User: How does this minibinder sit on its target, an F-box domain-containing protein from Asteroideae?

Target: METQRHRRLDRINTLPENIIEHILTLMPIQDALRTSVLSKKWRYSWRSMPKLVFTDDMVKVTSSRHGWKELKKYKLVNAIFHVLLFHNGPTILEFDCSVGELQMVSECDQIIGYISRGNTVKELKFVSCDLYYKLPITFFSWQGLEDIHLTKCKFQPPLTFNGFSRLRSIVLDDVEVSAKILQAIFSNSPLLEEVFLDEDFGYLKVLYEVLVC

Starting binder: DDRERFWLAFRNAMLRVLLDFYERLKKAGKAGDPDAARKLFKELEKELDRVRDEFPPRFPPPPPGPRIRVEIRVKIGDRVLDQDETFPLPPPPP

A model of the two together, with the target as the first chain:
């Protein structure tokens, strides 16, 4: 009885060593390298790290063989979901993915659907390198976002969309969005302080700054 | 609270003008028409002045308060047309 229950708890509580090492390689290493004394704490505390960064190069696959893209997608998506399932809830998420090359549209929809139901993420950066990725409907119901940075996406919300009520900053880099939708965001985001619209033919940057007395 | 609503109304009026002109400037950029773009920049300056006149100050200038900084750039071929301005927010009505 206790041995069986102990084995289940051991499997649940102990991530495979390769998964822990993989998670540690997902982080930008700059902040960690400033203090070597903190590196041991990170190994034991990764589930509480406030920022998670997911990029294509966190998974290495030998590319000379047929089917390498499917294998890379499988490993990448599994790693992302594994981290998200066992993490206590990050405040900052960044994604930088070759959505078209790896054919990850459905998987990105699922990832965004999963993280949008949480209540910890305040800052999202999503970079599609090679495809104008259409944001799923679940993205537009995500009310906790304070900072949004999107690159090469299609921002086409449903008719029920009325903005992000806590939004402070929106950066749209090469994003398909209508002026009517942008006006709706502006009207329904009283906390909005930064707007940056960047395209091949120009940019608009507006900083609204309130100096508190 | 009424002060914040007044400043938000000014912000929103400025943003509506900026977004409308940005869309028109992008069309001039895609068409490769720098003269049209220059005319639109001049019209933008007039419209921003009009919005500012609709929210006139009613008191001596306050201590440093809310402001709007606008940077807008349009690229037409190898030419770049830009505008960089900062607008202090008007004091709210009493």
């Amino acid at each position: 009885m206790e041995t069986q229950r102990h084995r289940r708890l051991d499997r649940i509580n102990t991530l495979p060593e390769n998964i822990i090492e993989h998670i540690l390689t997902l982080m930008p290493i700059q902040d960690a390298l400033r203090t070597s004394v903190l590196s041991k704490k990170w190994r034991y505390s990764w589930r509480s790290m406030p920022k998670l960064v997911f990029t294509d190069d966190m998974v290495k696959v030998t590319s000379s063989r047929h089917g390498w893209k499917e294998l890379k997608k499988y490993k990448l998506v599994n790693a992302i979901f594994h981290v998200l399932l066992f993490h206590n809830g990050p405040t900052i998420l960044e994604f930088d993915c070759s959505v078209g090359e790896l054919q990850m549209v459905s998987e990105c929809d699922q990832i965004i659907g999963y993280i949008s139901r949480g209540n910890t993420v305040k800052e999202l950066k999503f970079v599609s390198c090679d495809l104008y990725y259409k944001l799923p409907i679940t993205f537009f119901s995500w009310q906790g976002l304070e900072d949004i940075h999107l690159t090469k996406c299609k921002f086409q919300p449903p008719l029920t969309f009325n903005g992000f009520s806590r939004l402070r900053s929106i950066v749209l880099d090469d994003v398909e969005v209508s002026a009517k939708i942008l006006q709706a965001i502006f009207s329904n985001s009283p906390l909005l302080e930064e707007v940056f619209l960047d395209e091949d033919f120009g940019y608009l940057k507006v900083l609204y700054e309130v100096l508190v007395c | 609270d009424d002060r914040e609503r007044f400043w938000l109304a000014f912000r929103n009026a400025m943003l509506r003008v900026l977004l409308d002109f940005y869309e028109r400037l992008k069309k001039a950029g895609k068409a490769g028409d720098p003269d049209a773009a220059r005319k639109l920049f001049k019209e933008l300056e007039k419209e921003l002045d009009r919005v500012r006149d609709e929210f006139p100050p009613r008191f001596p200038p306050p201590p440093p308060g809310p402001r709007i900084r606008v940077e807008i750039r349009v690229k037409i071929g190898d030419r770049v047309l830009d505008q960089d301005e900062t607008f202090p927010l008007p004091p709210p009505p009493p």

Reply: The binder's first helix lies across a largely hydrophobic target patch that includes Leu182, Phe186 and Leu204. Its first strand pairs, backbone to backbone, with the target stretch from Phe201 to Glu209. All structures and outcomes here are computed, so experiments might tell a different story.

User: Binder Gly29, in that helix, has no steady partner. What does tyrosine in place of Gly29 do?

Reply: Predicted binding is stronger, making this the current lead. Tyr29 rests against target Phe201, and the pose shifts, changing the strand pairing. Covering that hydrophobic ring may help.

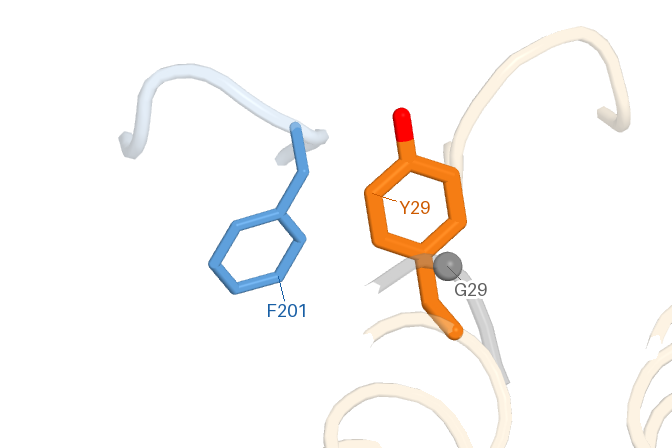
Tyrosine in place of Gly29 beside target Phe201, with old residues gray, new ones orange and the target's blue. Here and below, any dashes link polar atoms that lie close in one sampled model; only those that persist from model to model count as bonds in the text.

User: And glutamine in place of Gly65, a binder loop residue that grazes target Cys213?

Reply: Predicted binding is weaker. Gln65 only brushes target Leu211, and the strand pairing shifts again. The loop may need glycine's flexibility.

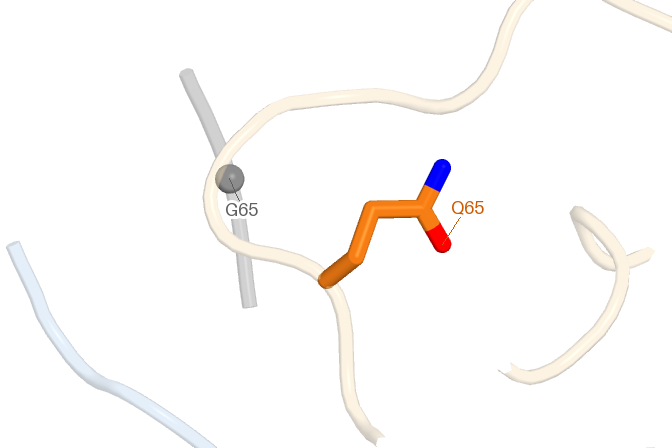
Glutamine in place of Gly65, with the old binder superimposed on the new pose.

User: In the binder's strand, Ile72 skims target Lys205 and Val206, while Arg73 touches Tyr203 and pairs with Lys205. What about lysine in place of Ile72 and tyrosine in place of Arg73?

Reply: This round gives far weaker predicted binding, with no reliable pose. A charge facing hydrophobic surroundings could be costly, but neither replacement is tested alone.

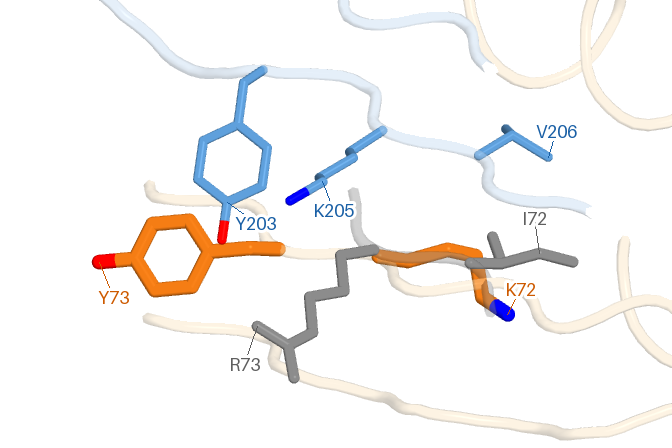
Lysine in place of Ile72 and tyrosine in place of Arg73, overlaid on the earlier pose near target Tyr203, Lys205 and Val206.

User: On the binder's helix, Arg11 hydrogen-bonds to the target backbone at Phe186, Ser189, Pro190 and Leu192, and Leu15 meets Phe186, Val206 and Tyr208. What of valine in place of Arg11 with asparagine in place of Leu15?

Reply: Predicted binding is much weaker, and the binder has no dependable placement. Valine cannot supply arginine's side-chain hydrogen bonds, and asparagine is polar for such an oily site. Either could be responsible.

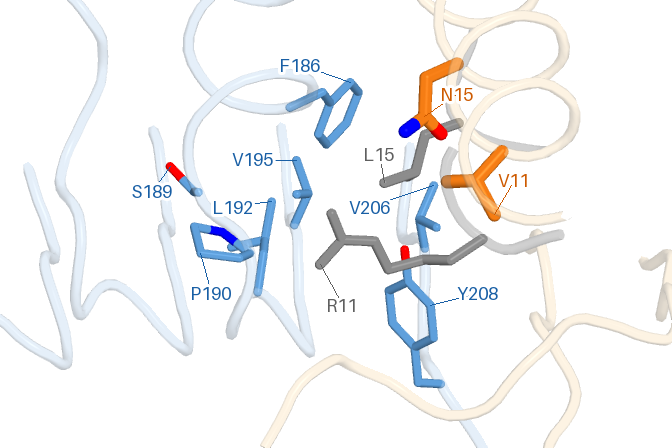
Valine in place of Arg11 and asparagine in place of Leu15, near target Phe186, Pro190, Val206 and Tyr208.

User: Binder Lys26 forms a salt bridge from the helix to target Glu199, and strand residue Arg67 pairs with target Leu211. How do glutamate in place of Lys26 and histidine in place of Arg67 fare?

Reply: Together they make predicted binding far weaker, leaving the pose uncertain. Glu26 might repel Glu199, though its effect cannot be separated from histidine's.

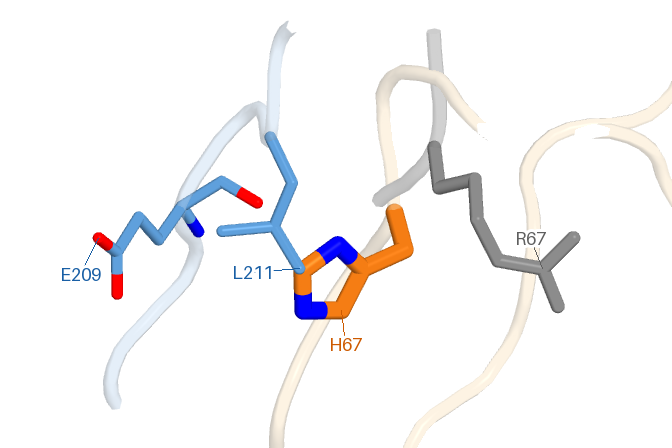
Histidine in place of Arg67, overlaid on the earlier pose beside target Glu209 and Leu211.

User: Leu19, in the binder's helix, nestles against target Leu182, Gln183 and Phe186. What happens with glutamine in place of Leu19?

Reply: The result is weaker predicted binding. Gln19 hydrogen-bonds to the backbone of target Ala179, but the pose shifts and the Lys26 salt bridge disappears. The new bond probably fails to repay burying a polar group.

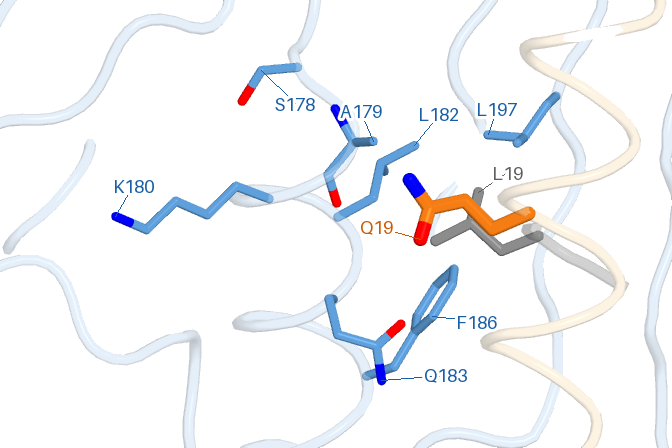
Glutamine in place of Leu19, among target Ala179, Leu182, Gln183 and Phe186.

User: What about tyrosine in place of Gly77, a binder loop residue whose backbone bonds to that of target Phe201?

Reply: Predicted binding becomes far weaker, and no trustworthy pose emerges. Glycine may allow a backbone turn that tyrosine resists.

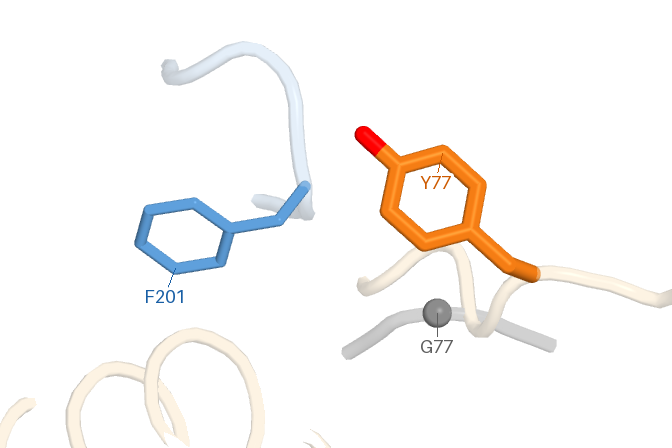
Tyrosine in place of Gly77, overlaid on the earlier pose near target Phe201.

User: Binder Tyr29 leans on target Phe201. What does phenylalanine in place of Tyr29 change?

Reply: It makes predicted binding weaker. Phe29 still meets Phe201, but the pose shifts and binder Leu18 loses target Leu204. The contacts do not explain why removing the hydroxyl matters.

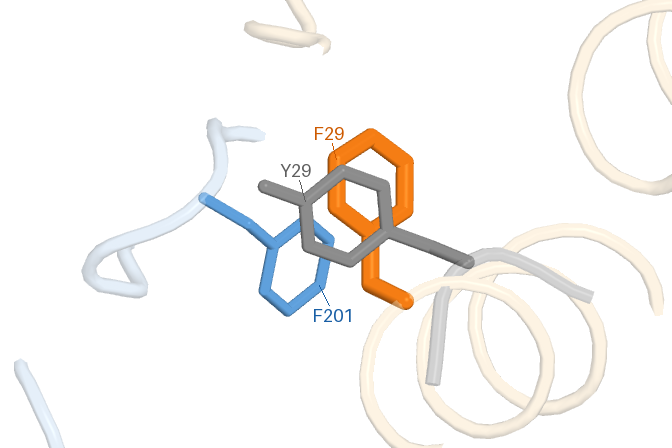
Phenylalanine in place of Tyr29, beside target Phe201.

User: The binder's helical Tyr22 touches target Leu197, Tyr203 and Leu204 and hydrogen-bonds to the Gly202 backbone. How about phenylalanine in place of Tyr22?

Reply: Predicted binding is stronger, and this becomes the current lead, retaining Tyr29. Phe22 gives up the hydrogen bond but keeps those neighbors and adds target Glu199 and Phe201. Binder Leu25 also reaches Phe201. The pocket seems to suit a wholly nonpolar ring.

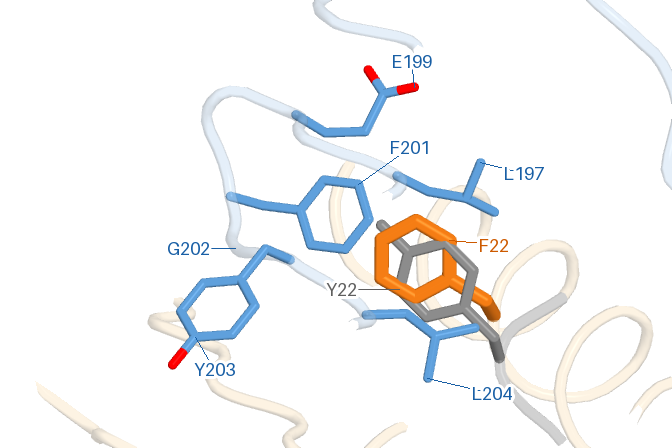
Phenylalanine in place of Tyr22, among target Leu197, Phe201, Tyr203 and Leu204.

User: Binder Glu71, in the strand, pairs with target Lys205 and lies against it. What follows from lysine in place of Glu71?

Reply: Far weaker predicted binding follows, without a credible pose. Setting a positive charge beside Lys205 probably disrupts the pairing through repulsion.

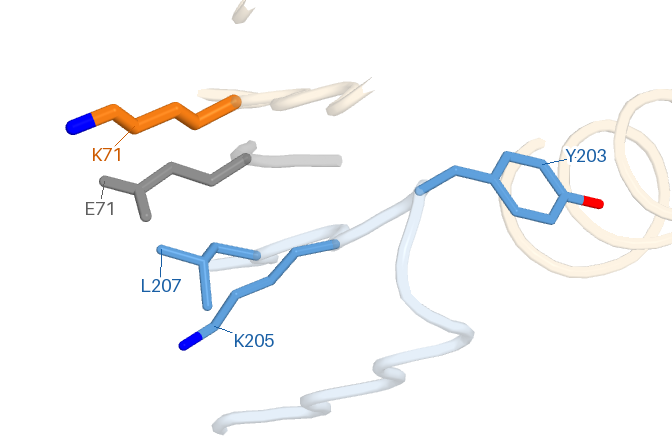
Lysine in place of Glu71, near target Tyr203, Lys205 and Leu207.

User: And glutamine in place of Trp7, which touches target Val210 from the binder's helix?

Reply: Predicted binding is about the same, so the current lead keeps Trp7. Gln7 makes no lasting contact, suggesting that touching Val210 from here is dispensable.

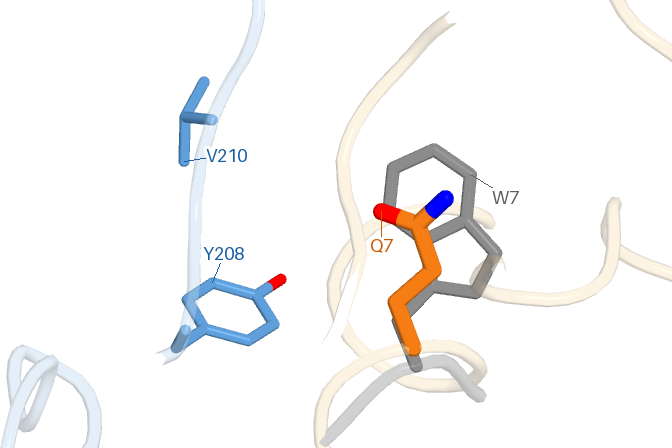
Glutamine in place of Trp7, near target Tyr208 and Val210.

User: Back at the contact with target Phe201, what does histidine in place of Tyr29 do?

Reply: It leaves predicted binding essentially unchanged, and Tyr29 stays. His29 also meets Phe201, so the smaller ring apparently serves as well.

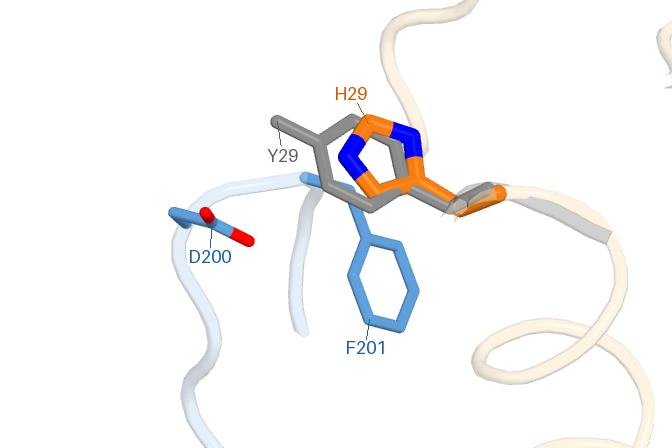
Histidine in place of Tyr29, beside target Asp200 and Phe201.

User: Binder Leu19 still touches target Leu182, Gln183 and Phe186. What about tyrosine in place of Leu19?

Reply: Predicted binding comes out weaker. Tyr19 meets target Ala179, Leu182 and Leu197 but loses Gln183 and Phe186. Taken with the glutamine round, this suggests that both leucine's shape and its hydrophobicity matter.

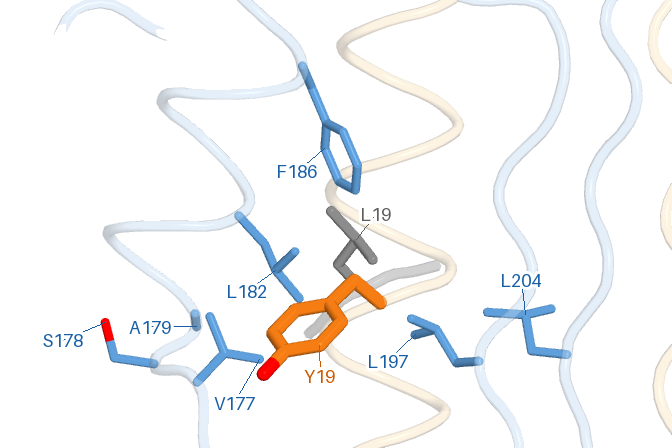
Tyrosine in place of Leu19, among target Ala179, Leu182, Phe186 and Leu197.

User: The binder's helical Glu23 hydrogen-bonds to target Ala179, and strand residue Lys75 pairs with target Phe201. What of tryptophan in place of Glu23 plus isoleucine in place of Lys75?

Reply: Predicted binding holds roughly steady, and neither is kept. Trp23 spreads over target Val177, Ser178, Ala179 and Leu182, while Ile75 preserves the backbone pairing. Added packing may merely offset the lost hydrogen bond.

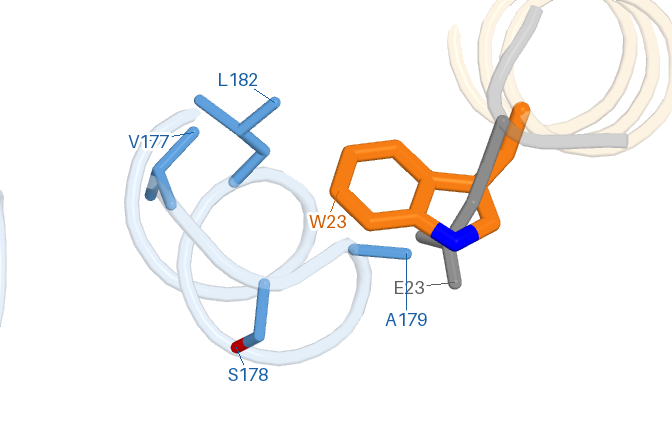
Tryptophan in place of Glu23, near target Val177, Ser178, Ala179 and Leu182.

User: With binder Trp7 still against target Val210, how does methionine in place of Trp7 fare?

Reply: Here predicted binding is weaker. Met7 loses Val210 and makes a backbone hydrogen bond to target Tyr208. Since glutamine loses Val210 without penalty, the contacts leave this unexplained.

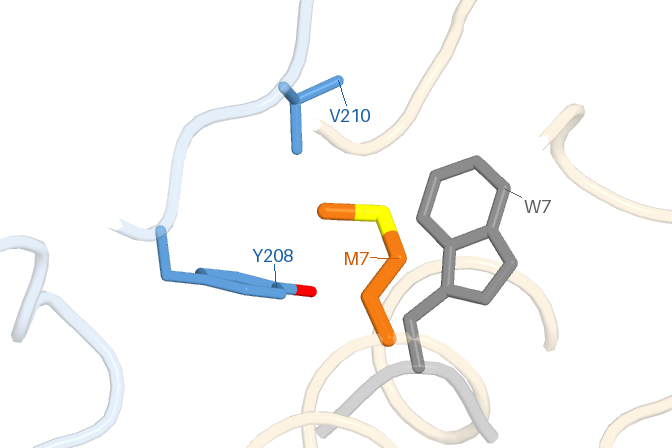
Methionine in place of Trp7, near target Tyr208 and Val210.

User: Binder Tyr29 touches target Phe201, while Arg67 now has both backbone pairing and a salt bridge with target Glu209. What about alanine in place of Tyr29 and serine in place of Arg67?

Reply: The pair gives stronger predicted binding and becomes the current lead. Ala29 still touches Phe201, and Ser67 keeps the backbone pairing, although the salt bridges from binder positions 26 and 67 are gone. Smaller side chains may settle more easily, but neither replacement can be credited alone.

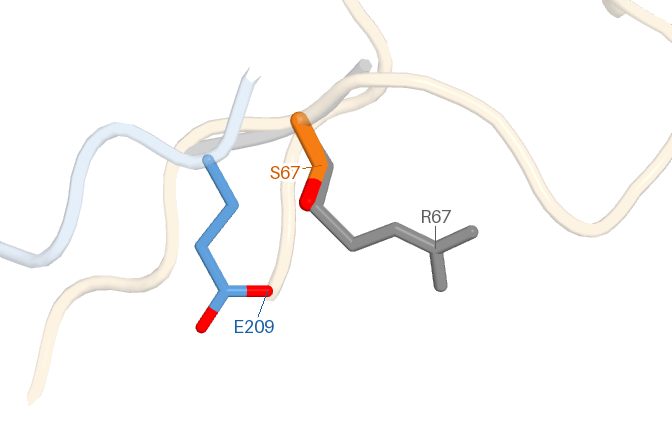
Serine in place of Arg67, beside target Glu209.

User: Which design is best overall?

Reply: The current lead, which differs from the start by Phe22, Ala29 and Ser67. Its predicted binding is far stronger than the starting design's, and its interface is confidently modelled.

Final binder: DDRERFWLAFRNAMLRVLLDFFERLKKAAKAGDPDAARKLFKELEKELDRVRDEFPPRFPPPPPGPSIRVEIRVKIGDRVLDQDETFPLPPPPP

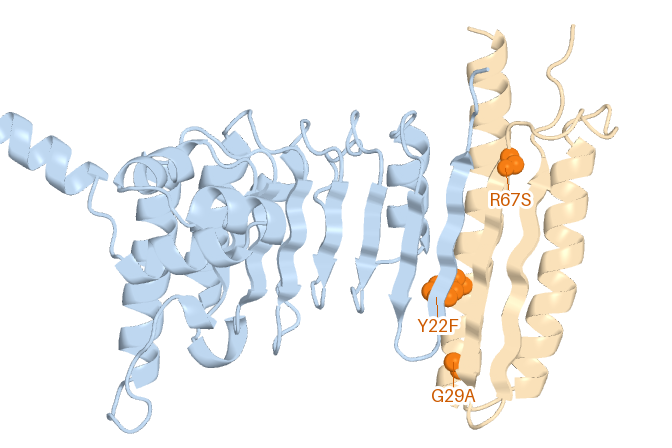
The whole final complex, with the target pale blue, the binder pale orange and side chains that differ from the start as orange spheres.

User: What does this target want from a binder?

Reply: The predictions favor a helix with a well-fitted nonpolar face: leucine at binder position 19 against target Leu182 and Phe186, and phenylalanine at 22 among Leu197, Phe201 and Leu204. They also favor keeping binder Arg11, which bonds to the target backbone, and hydrophobic Leu15, though these are only tested together. Position 29 touches target Phe201 but needs no ring, at least alongside Ser67.

The other anchor is backbone pairing along binder positions 67 to 75, with glutamate at 71 beside target Lys205 and glycines at 65 and 77 in the flanking loops. Salt bridges to target Glu199 and Glu209 appear optional. The predictions disfavor a polar or oversized residue at 19, a positive charge at 71, methionine at 7, and bulky replacements for those glycines.